# Editing a minibinder against a Phytophthora protease-family protein

The surface this binder comes to cover is made of two helical stretches of the target, a short piece of strand and several loops, including both ends of the chain. The target is a Phytophthora ubiquitin-like protease family profile domain-containing protein, possibly just one domain of it. Every structure and binding effect here is computed, not measured.

Target sequence: MNMFSAFKSKVGETIVQFDDLTRFAGEMWLSDGCVFVSTLILADSWTRKNHHGRITSVHVVDPVFLEFGDPNDRKRMIDSSGVLSRVVDTRVILVPVYIDVDIKHWCAAVIDMGSKIIWIYDPKTREDYLDVVETIMKEKIVPLVDKECVLTIRRCSAWHQTDGYNCGVLVVKWFEAFLNVATNTKLGEDLTELTPEQISVEDLNESGYKMFQSVFMDVSTG

Starting binder, 93 residues: MKKKKKKKMTEEELEELLKKMMESFDDIYDLVMQINEESSEEEKEEIEEQVEEKIEEAAEKFGDYVDDDNDVVLTYLGVLAVYILQFLPRKRR

The predicted pose of the binder on its target:
Amino acid sequence: MNMFSAFKSKVGETIVQFDDLTRFAGEMWLSDGCVFVSTLILADSWTRKNHHGRITSVHVVDPVFLEFGDPNDRKRMIDSSGVLSRVVDTRVILVPVYIDVDIKHWCAAVIDMGSKIIWIYDPKTREDYLDVVETIMKEKIVPLVDKECVLTIRRCSAWHQTDGYNCGVLVVKWFEAFLNVATNTKLGEDLTELTPEQISVEDLNESGYKMFQSVFMDVSTG
Amino acid sequence: MKKKKKKKMTEEELEELLKKMMESFDDIYDLVMQINEESSEEEKEEIEEQVEEKIEEAAEKFGDYVDDDNDVVLTYLGVLAVYILQFLPRKRR
Repeated sequence: MNMFSAFKSKVGETIVQFDDLTRFAGEMWLSDGCVFVSTLILADSWTRKNHHGRITSVHVVDPVFLEFGDPNDRKRMIDSSGVLSRVVDTRVILVPVYIDVDIKHWCAAVIDMGSKIIWIYDPKTREDYLDVVETIMKEKIVPLVDKECVLTIRRCSAWHQTDGYNCGVLVVKWFEAFLNVATNTKLGEDLTELTPEQISVEDLNESGYKMFQSVFMDVSTG
Repeated sequence: MKKKKKKKMTEEELEELLKKMMESFDDIYDLVMQINEESSEEEKEEIEEQVEEKIEEAAEKFGDYVDDDNDVVLTYLGVLAVYILQFLPRKRR
């Protein structure tokens, strides 16, 4: 019996559990499945809007692949997903990054193939968290995507999280903000600070609710 | 020859049901978001009563779809219950 146990996401063809969905309703960090599906919905929506900027292809790395302990299993899963194959200059790859340094926490990376930069972001604005994200990217992703050793990792300053639970929402919002800004800027321009208007916890909670609606609709139609 | 007791919903019927369920959720969410640090205990209690009424309305309106293979409706009601138990009372304390 699994009436409440699992749903299949249409956009991600991945399993989202009932317990994962309930995290949207509380002061709780989002599960990897919900962050992944939310990010896929964003990427799909981006593609459907027929943007006229330099970014024409957006792909998402499933954060669960970064959590595999066995490097061979991780490589196999990432390779089989195809997300890092046939990388072109107009492609951006969104990478939600889960870390567990002193708390469980969501961070993010974006691989911008046009600019040859990997931008990393931490909603809590901690250099030690960004050090961990950088290590994860250098060890688990860069060897698979940057065989010519041309990508440079840089840090992006953006919204600062003031609550204890909205890091996953901020990661997805940061991906959207990045896409909107980067698609309209010339290659090589400085995106070190990507700080739109200050965002309140109330606005973040509303964003999380809208993410819940989108994920719920997606898993209910699958 | 035996027939199945129930027909499965068409994709169009499911989409319409999901739309109605999300509209019901929006109504409840909007009520919950009216509660803030300035709300009196009487104001909080009044909103909580309205939320309970909306949940009962949702249970009646969507309850016929809970049978058999409508895990979506049951999940919706479960998420609402978690939302109320964990979000509403804890946020004010």

Each step edits the template, meaning the best design so far, and is compared with it. Edited residues always belong to the binder.

## Binder helices 1 and 3

Step 1. The starting template has no reliable pose, so its contacts are unknown. Would dropping a variant with alanine in place of Leu14, arginine in place of Phe25 and methionine in place of Phe87 mean missing a better binder?

Result: No, predicted binding declines. The variant also lacks a reliable pose, so contacts cannot explain why.

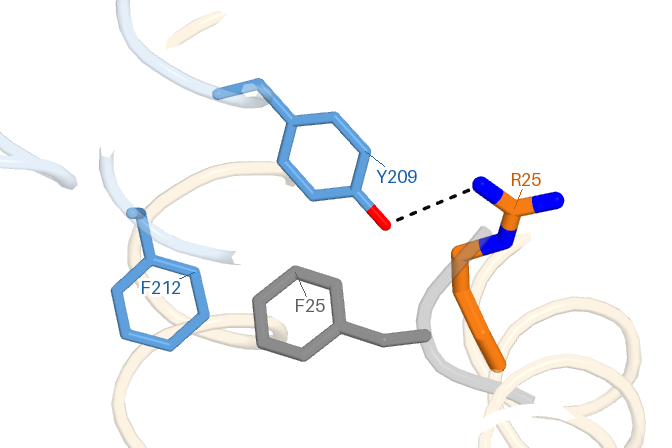
Arginine in place of Phe25 with target Tyr209 and Phe212, the old side chain gray, the new one orange and the target's residues blue. Here and below, any dashes link polar atoms that lie close in one sampled model; the text counts only contacts that most of the models share.

Step 2. Is a variant with isoleucine in place of loop residue Asp68, tyrosine in place of Leu74 and isoleucine in place of Tyr83 an improvement?

Result: No, it is a predicted step backward. The placement stays uncertain and offers no explanation.

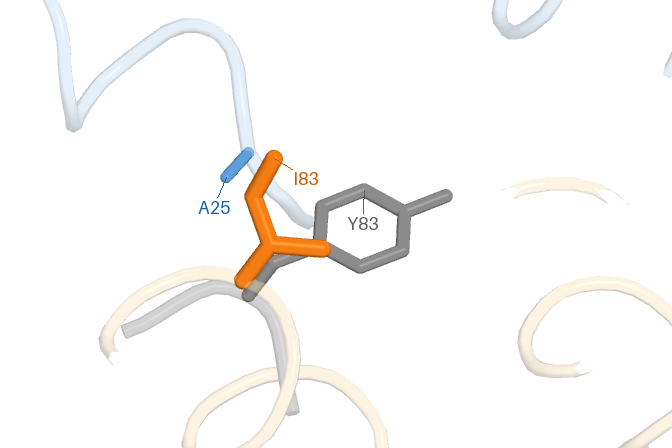
Isoleucine in place of Tyr83, with target Ala25.

Step 3. Do alanine in place of Leu18, tyrosine in place of Phe25 and isoleucine in place of Val79 favour or disfavour binding?

Result: They disfavour predicted binding. Again there are no trustworthy contacts to interpret.

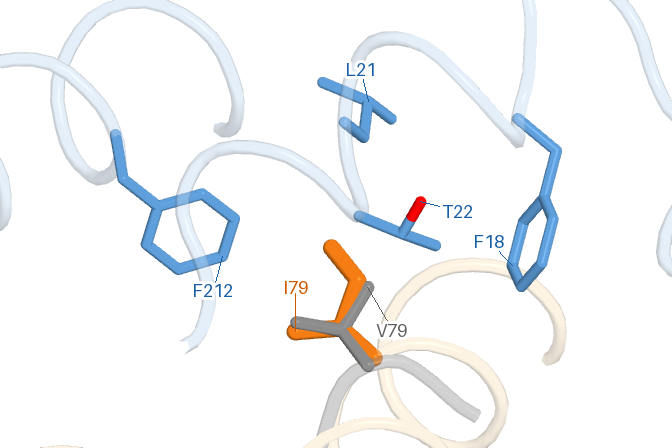
Isoleucine in place of Val79, with target Phe18, Leu21, Thr22 and Phe212.

Step 4. Helix 3 takes glutamate in place of Val72, alanine in place of Thr75 and lysine in place of Tyr76, none of which has known contacts. How does recognition change?

Result: Predicted recognition improves greatly, and this becomes the template. A confident pose appears. Glu72 rests against target Ser220 and hydrogen-bonds to Thr221, including its backbone. Ala75 sits on target Phe7. Lys76 lies along target Phe7, Phe216 and Val219 and hydrogen-bonds to the backbone of the last two.

Lysine probably suits this spot because its hydrocarbon stem can cover nonpolar groups while its amine reaches backbone carbonyls. With Glu72, it may pin the target's C-terminal tail, though the three edits share the credit.

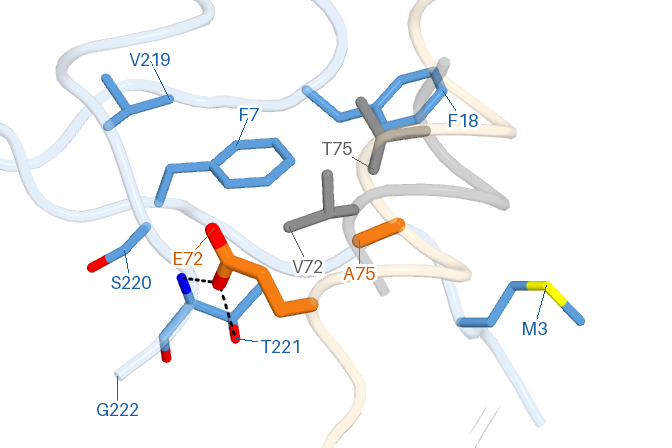
Alanine in place of Thr75 and glutamate in place of Val72, with target residues including Phe7, Ser220 and Thr221.

## Around target Phe7, Phe216 and the tail

Step 5. Binder Met22 touches target Gln213 and Phe216, Ala75 touches Phe7, and Tyr83 spans Phe24, Ala25, Tyr209 and Phe212. Do leucine in place of Met22, glutamine in place of Ala75 and serine in place of Tyr83 help or hurt?

Result: They hurt predicted binding badly. Leu22 adds target Met217 and Gln75 still meets Phe7, but Ser83 keeps only Phe212. Binder Gln86 also loses its hydrogen bond to the backbone of target Thr22. The likeliest cause is the loss of a ring that bridges both helical stretches, although crowding by glutamine could contribute.

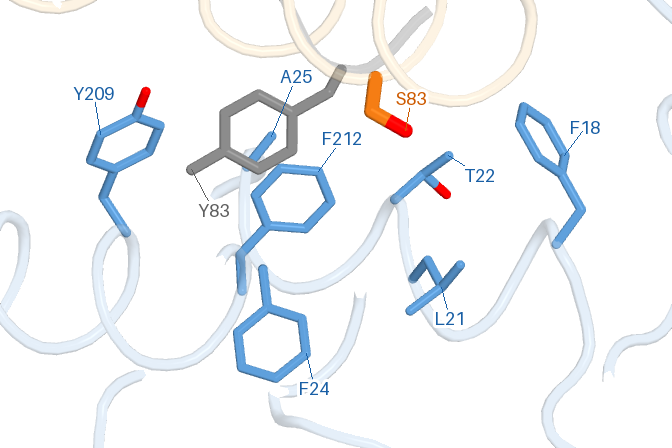
Serine in place of Tyr83, with target residues including Phe24, Ala25, Tyr209 and Phe212.

Step 6. Binder Asp26 hydrogen-bonds to target Tyr209, Leu74 grazes Met3, and Lys76 holds the tail's backbone. Are leucine in place of Asp26, isoleucine in place of Leu74 and valine in place of Lys76 predicted to improve on the template?

Result: No, they are a large predicted step backward, and the pose becomes unreliable. Neither Leu26 nor Val76 has a side chain that can hydrogen-bond, which plausibly removes two anchors at once.

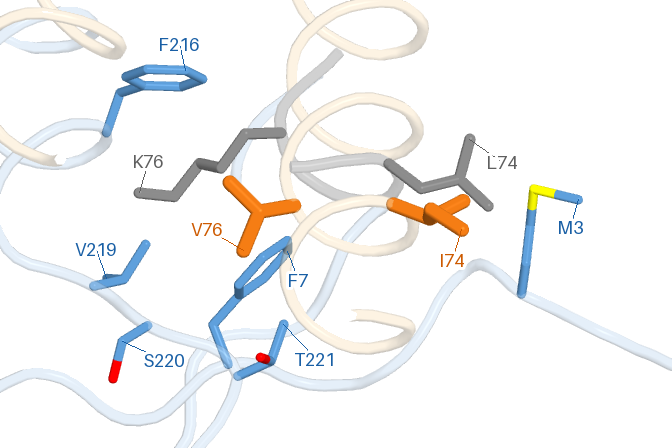
Valine in place of Lys76 and isoleucine in place of Leu74, laid onto the template's pose, with target Met3, Phe7, Phe216 and Val219 among those drawn.

Step 7. Binder Glu72 and Lys76 grip the target's tail, with Ala75 against Phe7. Is a variant with histidine in place of Glu72, isoleucine in place of Ala75 and phenylalanine in place of Lys76 worth keeping?

Result: No, predicted binding falls sharply, and no dependable pose remains. Phenylalanine might seem a match for the target's aromatic rings, but it cannot replace lysine's hydrogen bonds, and three bulkier shapes may not fit together.

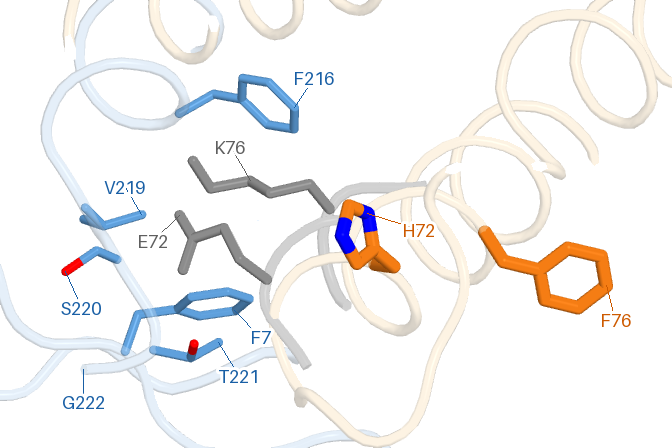
Histidine in place of Glu72 and phenylalanine in place of Lys76, laid onto the template's pose, with target Phe7, Phe216 and the tail from Val219 to Gly222.

Step 8. Binder Lys19 touches target Met217, Phe25 skims Tyr209, and Glu72 bonds to Thr221. Are leucine in place of Lys19 and tryptophan in place of both Phe25 and Glu72 an improvement?

Result: No, the predicted setback is large. Leu19 and Trp25 make much the same contacts as before. Trp72 leans on target Thr221 but loses both hydrogen bonds and the contact with Ser220. This suggests that the tail needs a polar partner more than bulk, though Trp25 may carry its own cost.

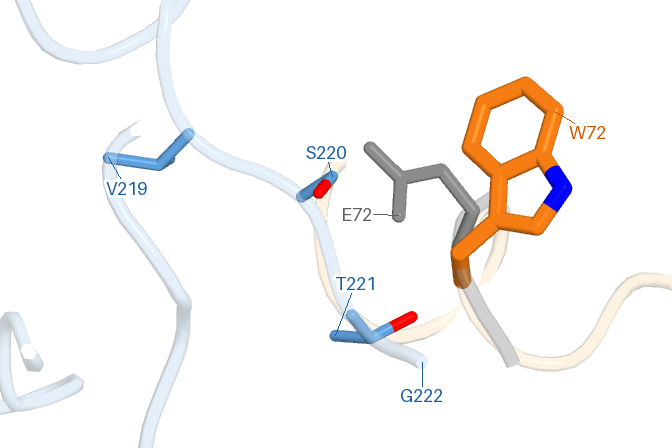
Tryptophan in place of Glu72, with target Val219, Ser220, Thr221 and Gly222.

## Around target Phe18, Thr22 and Met3

Step 9. Binder Leu18 touches target Met217, Gly78 brushes Phe18, and Val79 nestles among Phe7, Phe18, Leu21, Phe212 and Phe216. Do glutamine in place of Leu18, proline in place of Gly78 and alanine in place of Val79 favour binding?

Result: They disfavour predicted binding. Gln18 keeps target Met217 and Pro78 meets Phe18, but Ala79 reaches only Phe18, and Lys76 slips off Val219. New helix 1 contacts with target Met217 and Asn205 do not make up for this. Alanine probably underfills the hydrophobic pocket, and proline may strain helix 3.

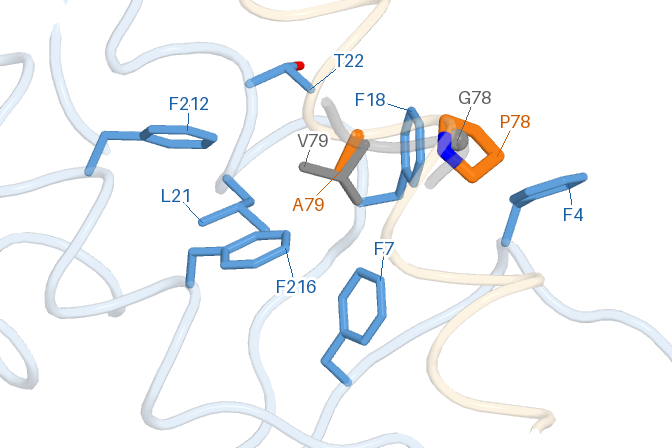
Alanine in place of Val79 and proline in place of Gly78, with target residues including Phe7, Phe18, Leu21, Phe212 and Phe216.

Step 10. Binder Phe25 skims target Tyr209, Asp26 hydrogen-bonds to it, and Leu74 grazes Met3. How do tryptophan in place of Phe25, proline in place of Asp26 and phenylalanine in place of Leu74 affect recognition?

Result: Predicted recognition suffers greatly. Phe74 reaches target Met1, but Trp25 and Pro26 hardly meet Tyr209, and binder Gln86 loses its bond to target Thr22. Proline gives up aspartate's hydrogen bond and may also distort helix 1.

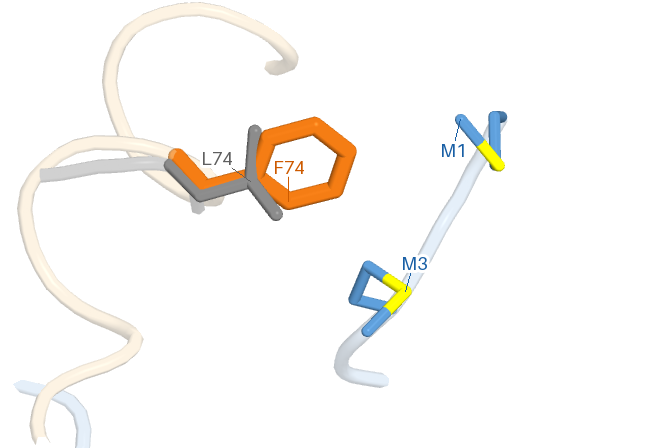
Phenylalanine in place of Leu74, with target Met1 and Met3.

Step 11. Binder Gly78 brushes target Phe18, and Val82 contacts Phe18 and Thr22. Gln86 touches target Thr22 and Ala25 and bonds to the Thr22 backbone. Do asparagine in place of Gly78, threonine in place of Val82 and methionine in place of Gln86 help or hurt?

Result: They help predicted binding, and this becomes the template. Asn78 settles against target Phe18, Thr82 keeps valine's partners, and Met86 touches Thr22 without the hydrogen bond. Binder Arg90 now contacts target Gly26 and bonds to the backbone of Ala25 and Gly26. Better coverage of Phe18 and the new arginine bonds may both contribute, but no edit is tested alone.

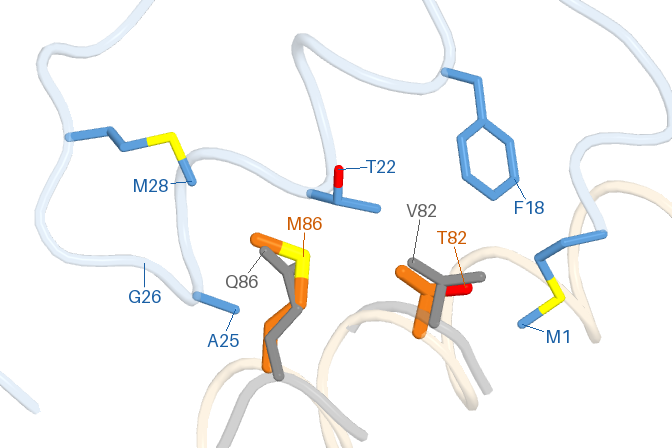
Methionine in place of Gln86 and threonine in place of Val82, with target residues including Phe18, Thr22, Ala25 and Gly26.

## Around target Tyr209 and Phe216

Step 12. Binder Met22 touches target Gln213, Phe216 and Met217, Tyr29 rests on Tyr209, and Val79 fills its pocket. Would leucine in place of Met22, phenylalanine in place of Tyr29 and leucine in place of Val79 be an improvement?

Result: No, predicted binding is roughly equal. Both leucines keep the old partners, and Phe29 adds target Glu206. Binder Ala75 gains target Phe4, and Met86 shifts from Thr22 to Ala25. However, Arg90 loses its backbone bonds, and binder Asp30 nears the like charge of target Glu206. Gains and losses may cancel.

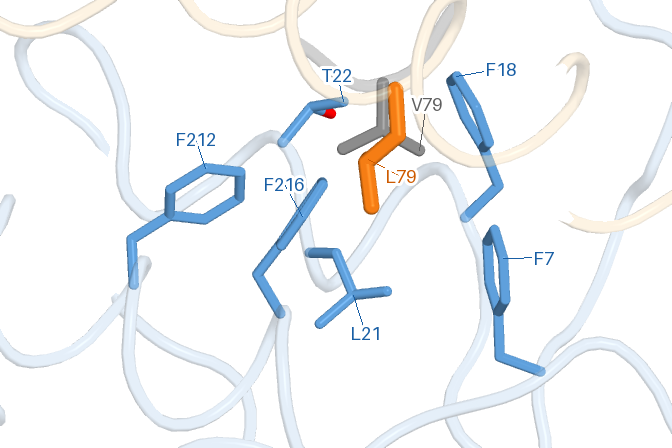
Leucine in place of Val79, with target Phe7, Phe18, Leu21, Thr22, Phe212 and Phe216.

Step 13. Binder Tyr29 and Val79 sit as before, while Glu53 in helix 2 has no lasting target contact. Would discarding phenylalanine in place of Tyr29, lysine in place of Glu53 and leucine in place of Val79 mean missing a better binder?

Result: No, it is predicted to bind about the same. Phe29 touches target Asn205 and Tyr209, Lys53 finds no steady partner, and Leu79 fills the same pocket. The helix 1 backbone gains bonds to target Tyr209, while Arg90 again loses its backbone bonds. Those bonds therefore seem replaceable, as does the Tyr29 hydroxyl.

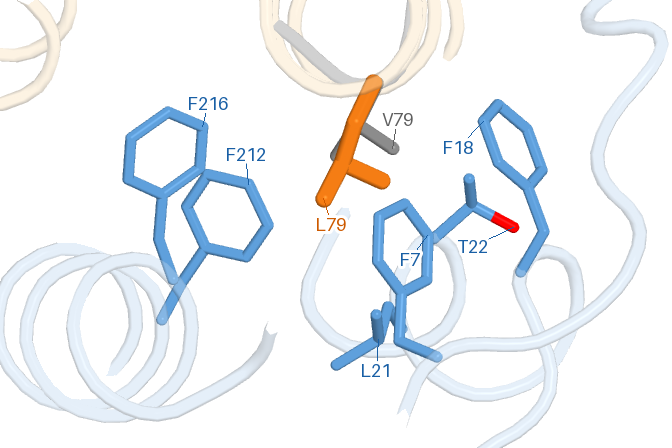
Leucine in place of Val79 in this variant, with target residues including Phe18, Leu21, Phe212 and Phe216.

Step 14. Binder Phe25 skims target Tyr209, and Glu72 and Lys76 bond to the tail. Do tryptophan in place of Phe25, serine in place of Glu72 and isoleucine in place of Lys76 improve on the template?

Result: No, they are a large predicted step backward. Trp25 gains nothing, Ser72 loses steady contact, and Ile76 touches target Phe216 and Ser220 without hydrogen bonds. Binder Asp71 releases target Thr221 and Arg90 releases Tyr165. A new salt bridge from binder Glu11 to target Lys10 does not compensate. Serine is probably too short, and isoleucine lacks the polar tip needed to hold the tail.

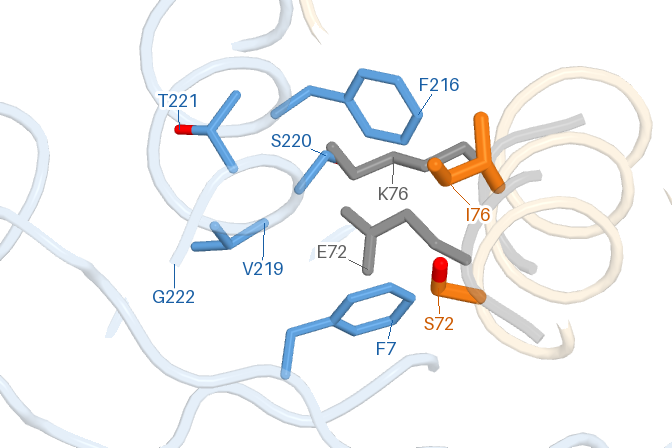
Isoleucine in place of Lys76 and serine in place of Glu72, with target Phe7, Phe216 and the tail from Val219 to Gly222.

Step 15. Binder Lys19 grazes target Met217, Tyr29 rests on Tyr209, and Arg93 in the terminal loop forms a salt bridge with Glu27. Do proline in place of Lys19, leucine in place of Tyr29 and glutamine in place of Arg93 favour binding?

Result: They strongly disfavour predicted binding. Pro19 meets target Met217 and Leu29 keeps Tyr209, but neutral Gln93 loses the salt bridge. Binder Asp26 loses a hydrogen bond to target Gln213, and Arg90 loses its backbone bonds. The missing charge and a proline within helix 1 are both plausible causes.

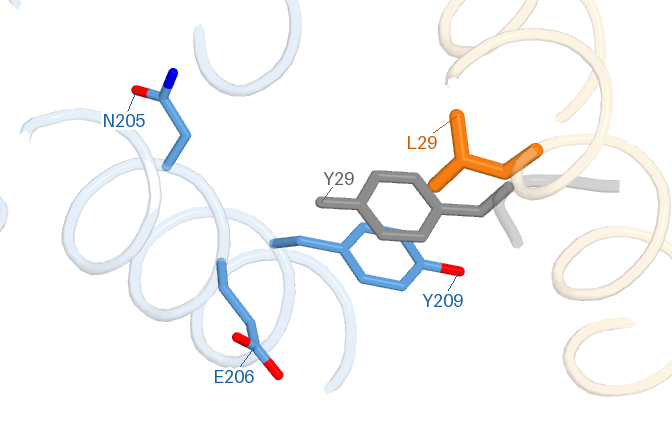
Leucine in place of Tyr29, with target Asn205, Glu206 and Tyr209.

## The whole interface

The best design is the template from step 11, which carries the edits of steps 4 and 11. It has a confident modelled interface and is predicted to bind far better than the start.

Final binder: MKKKKKKKMTEEELEELLKKMMESFDDIYDLVMQINEESSEEEKEEIEEQVEEKIEEAAEKFGDYVDDDNDEVLAKLNVLATYILMFLPRKRR

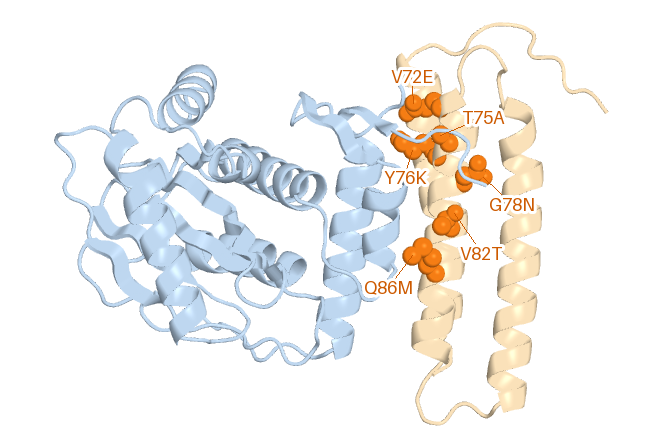
The final complex, with the target pale blue, the binder pale orange and the side chains that differ from the start as orange spheres.

The predictions favour a hydrophobic centre with polar anchors at its edges, carried mostly by binder helix 3. At the centre, they favour valine or leucine at binder position 79, among target Phe7, Phe18, Leu21, Phe212 and Phe216. They also favour small Ala75 against target Phe7, and the ring of Tyr83 across Phe24, Ala25, Tyr209 and Phe212. The combination of Asn78, Thr82 and Met86 suits the target's Phe18 and Thr22.

At one edge, the target's tail favours long, hydrogen-bonding side chains, Glu72 and Lys76. At the other, Arg90 and Arg93 meet the loop around target Glu27. Helix 1 supplies methionine or leucine at 22 for target Phe216, aspartate at 26 for Tyr209 and Gln213, and tyrosine or phenylalanine at 29 for Tyr209.

Because the edits come in groups, individual blame is uncertain. The predictions nevertheless argue against removing the polar anchors, shrinking binder positions 79 or 83, enlarging 75, placing tryptophan at 25, or putting proline inside either contacting helix.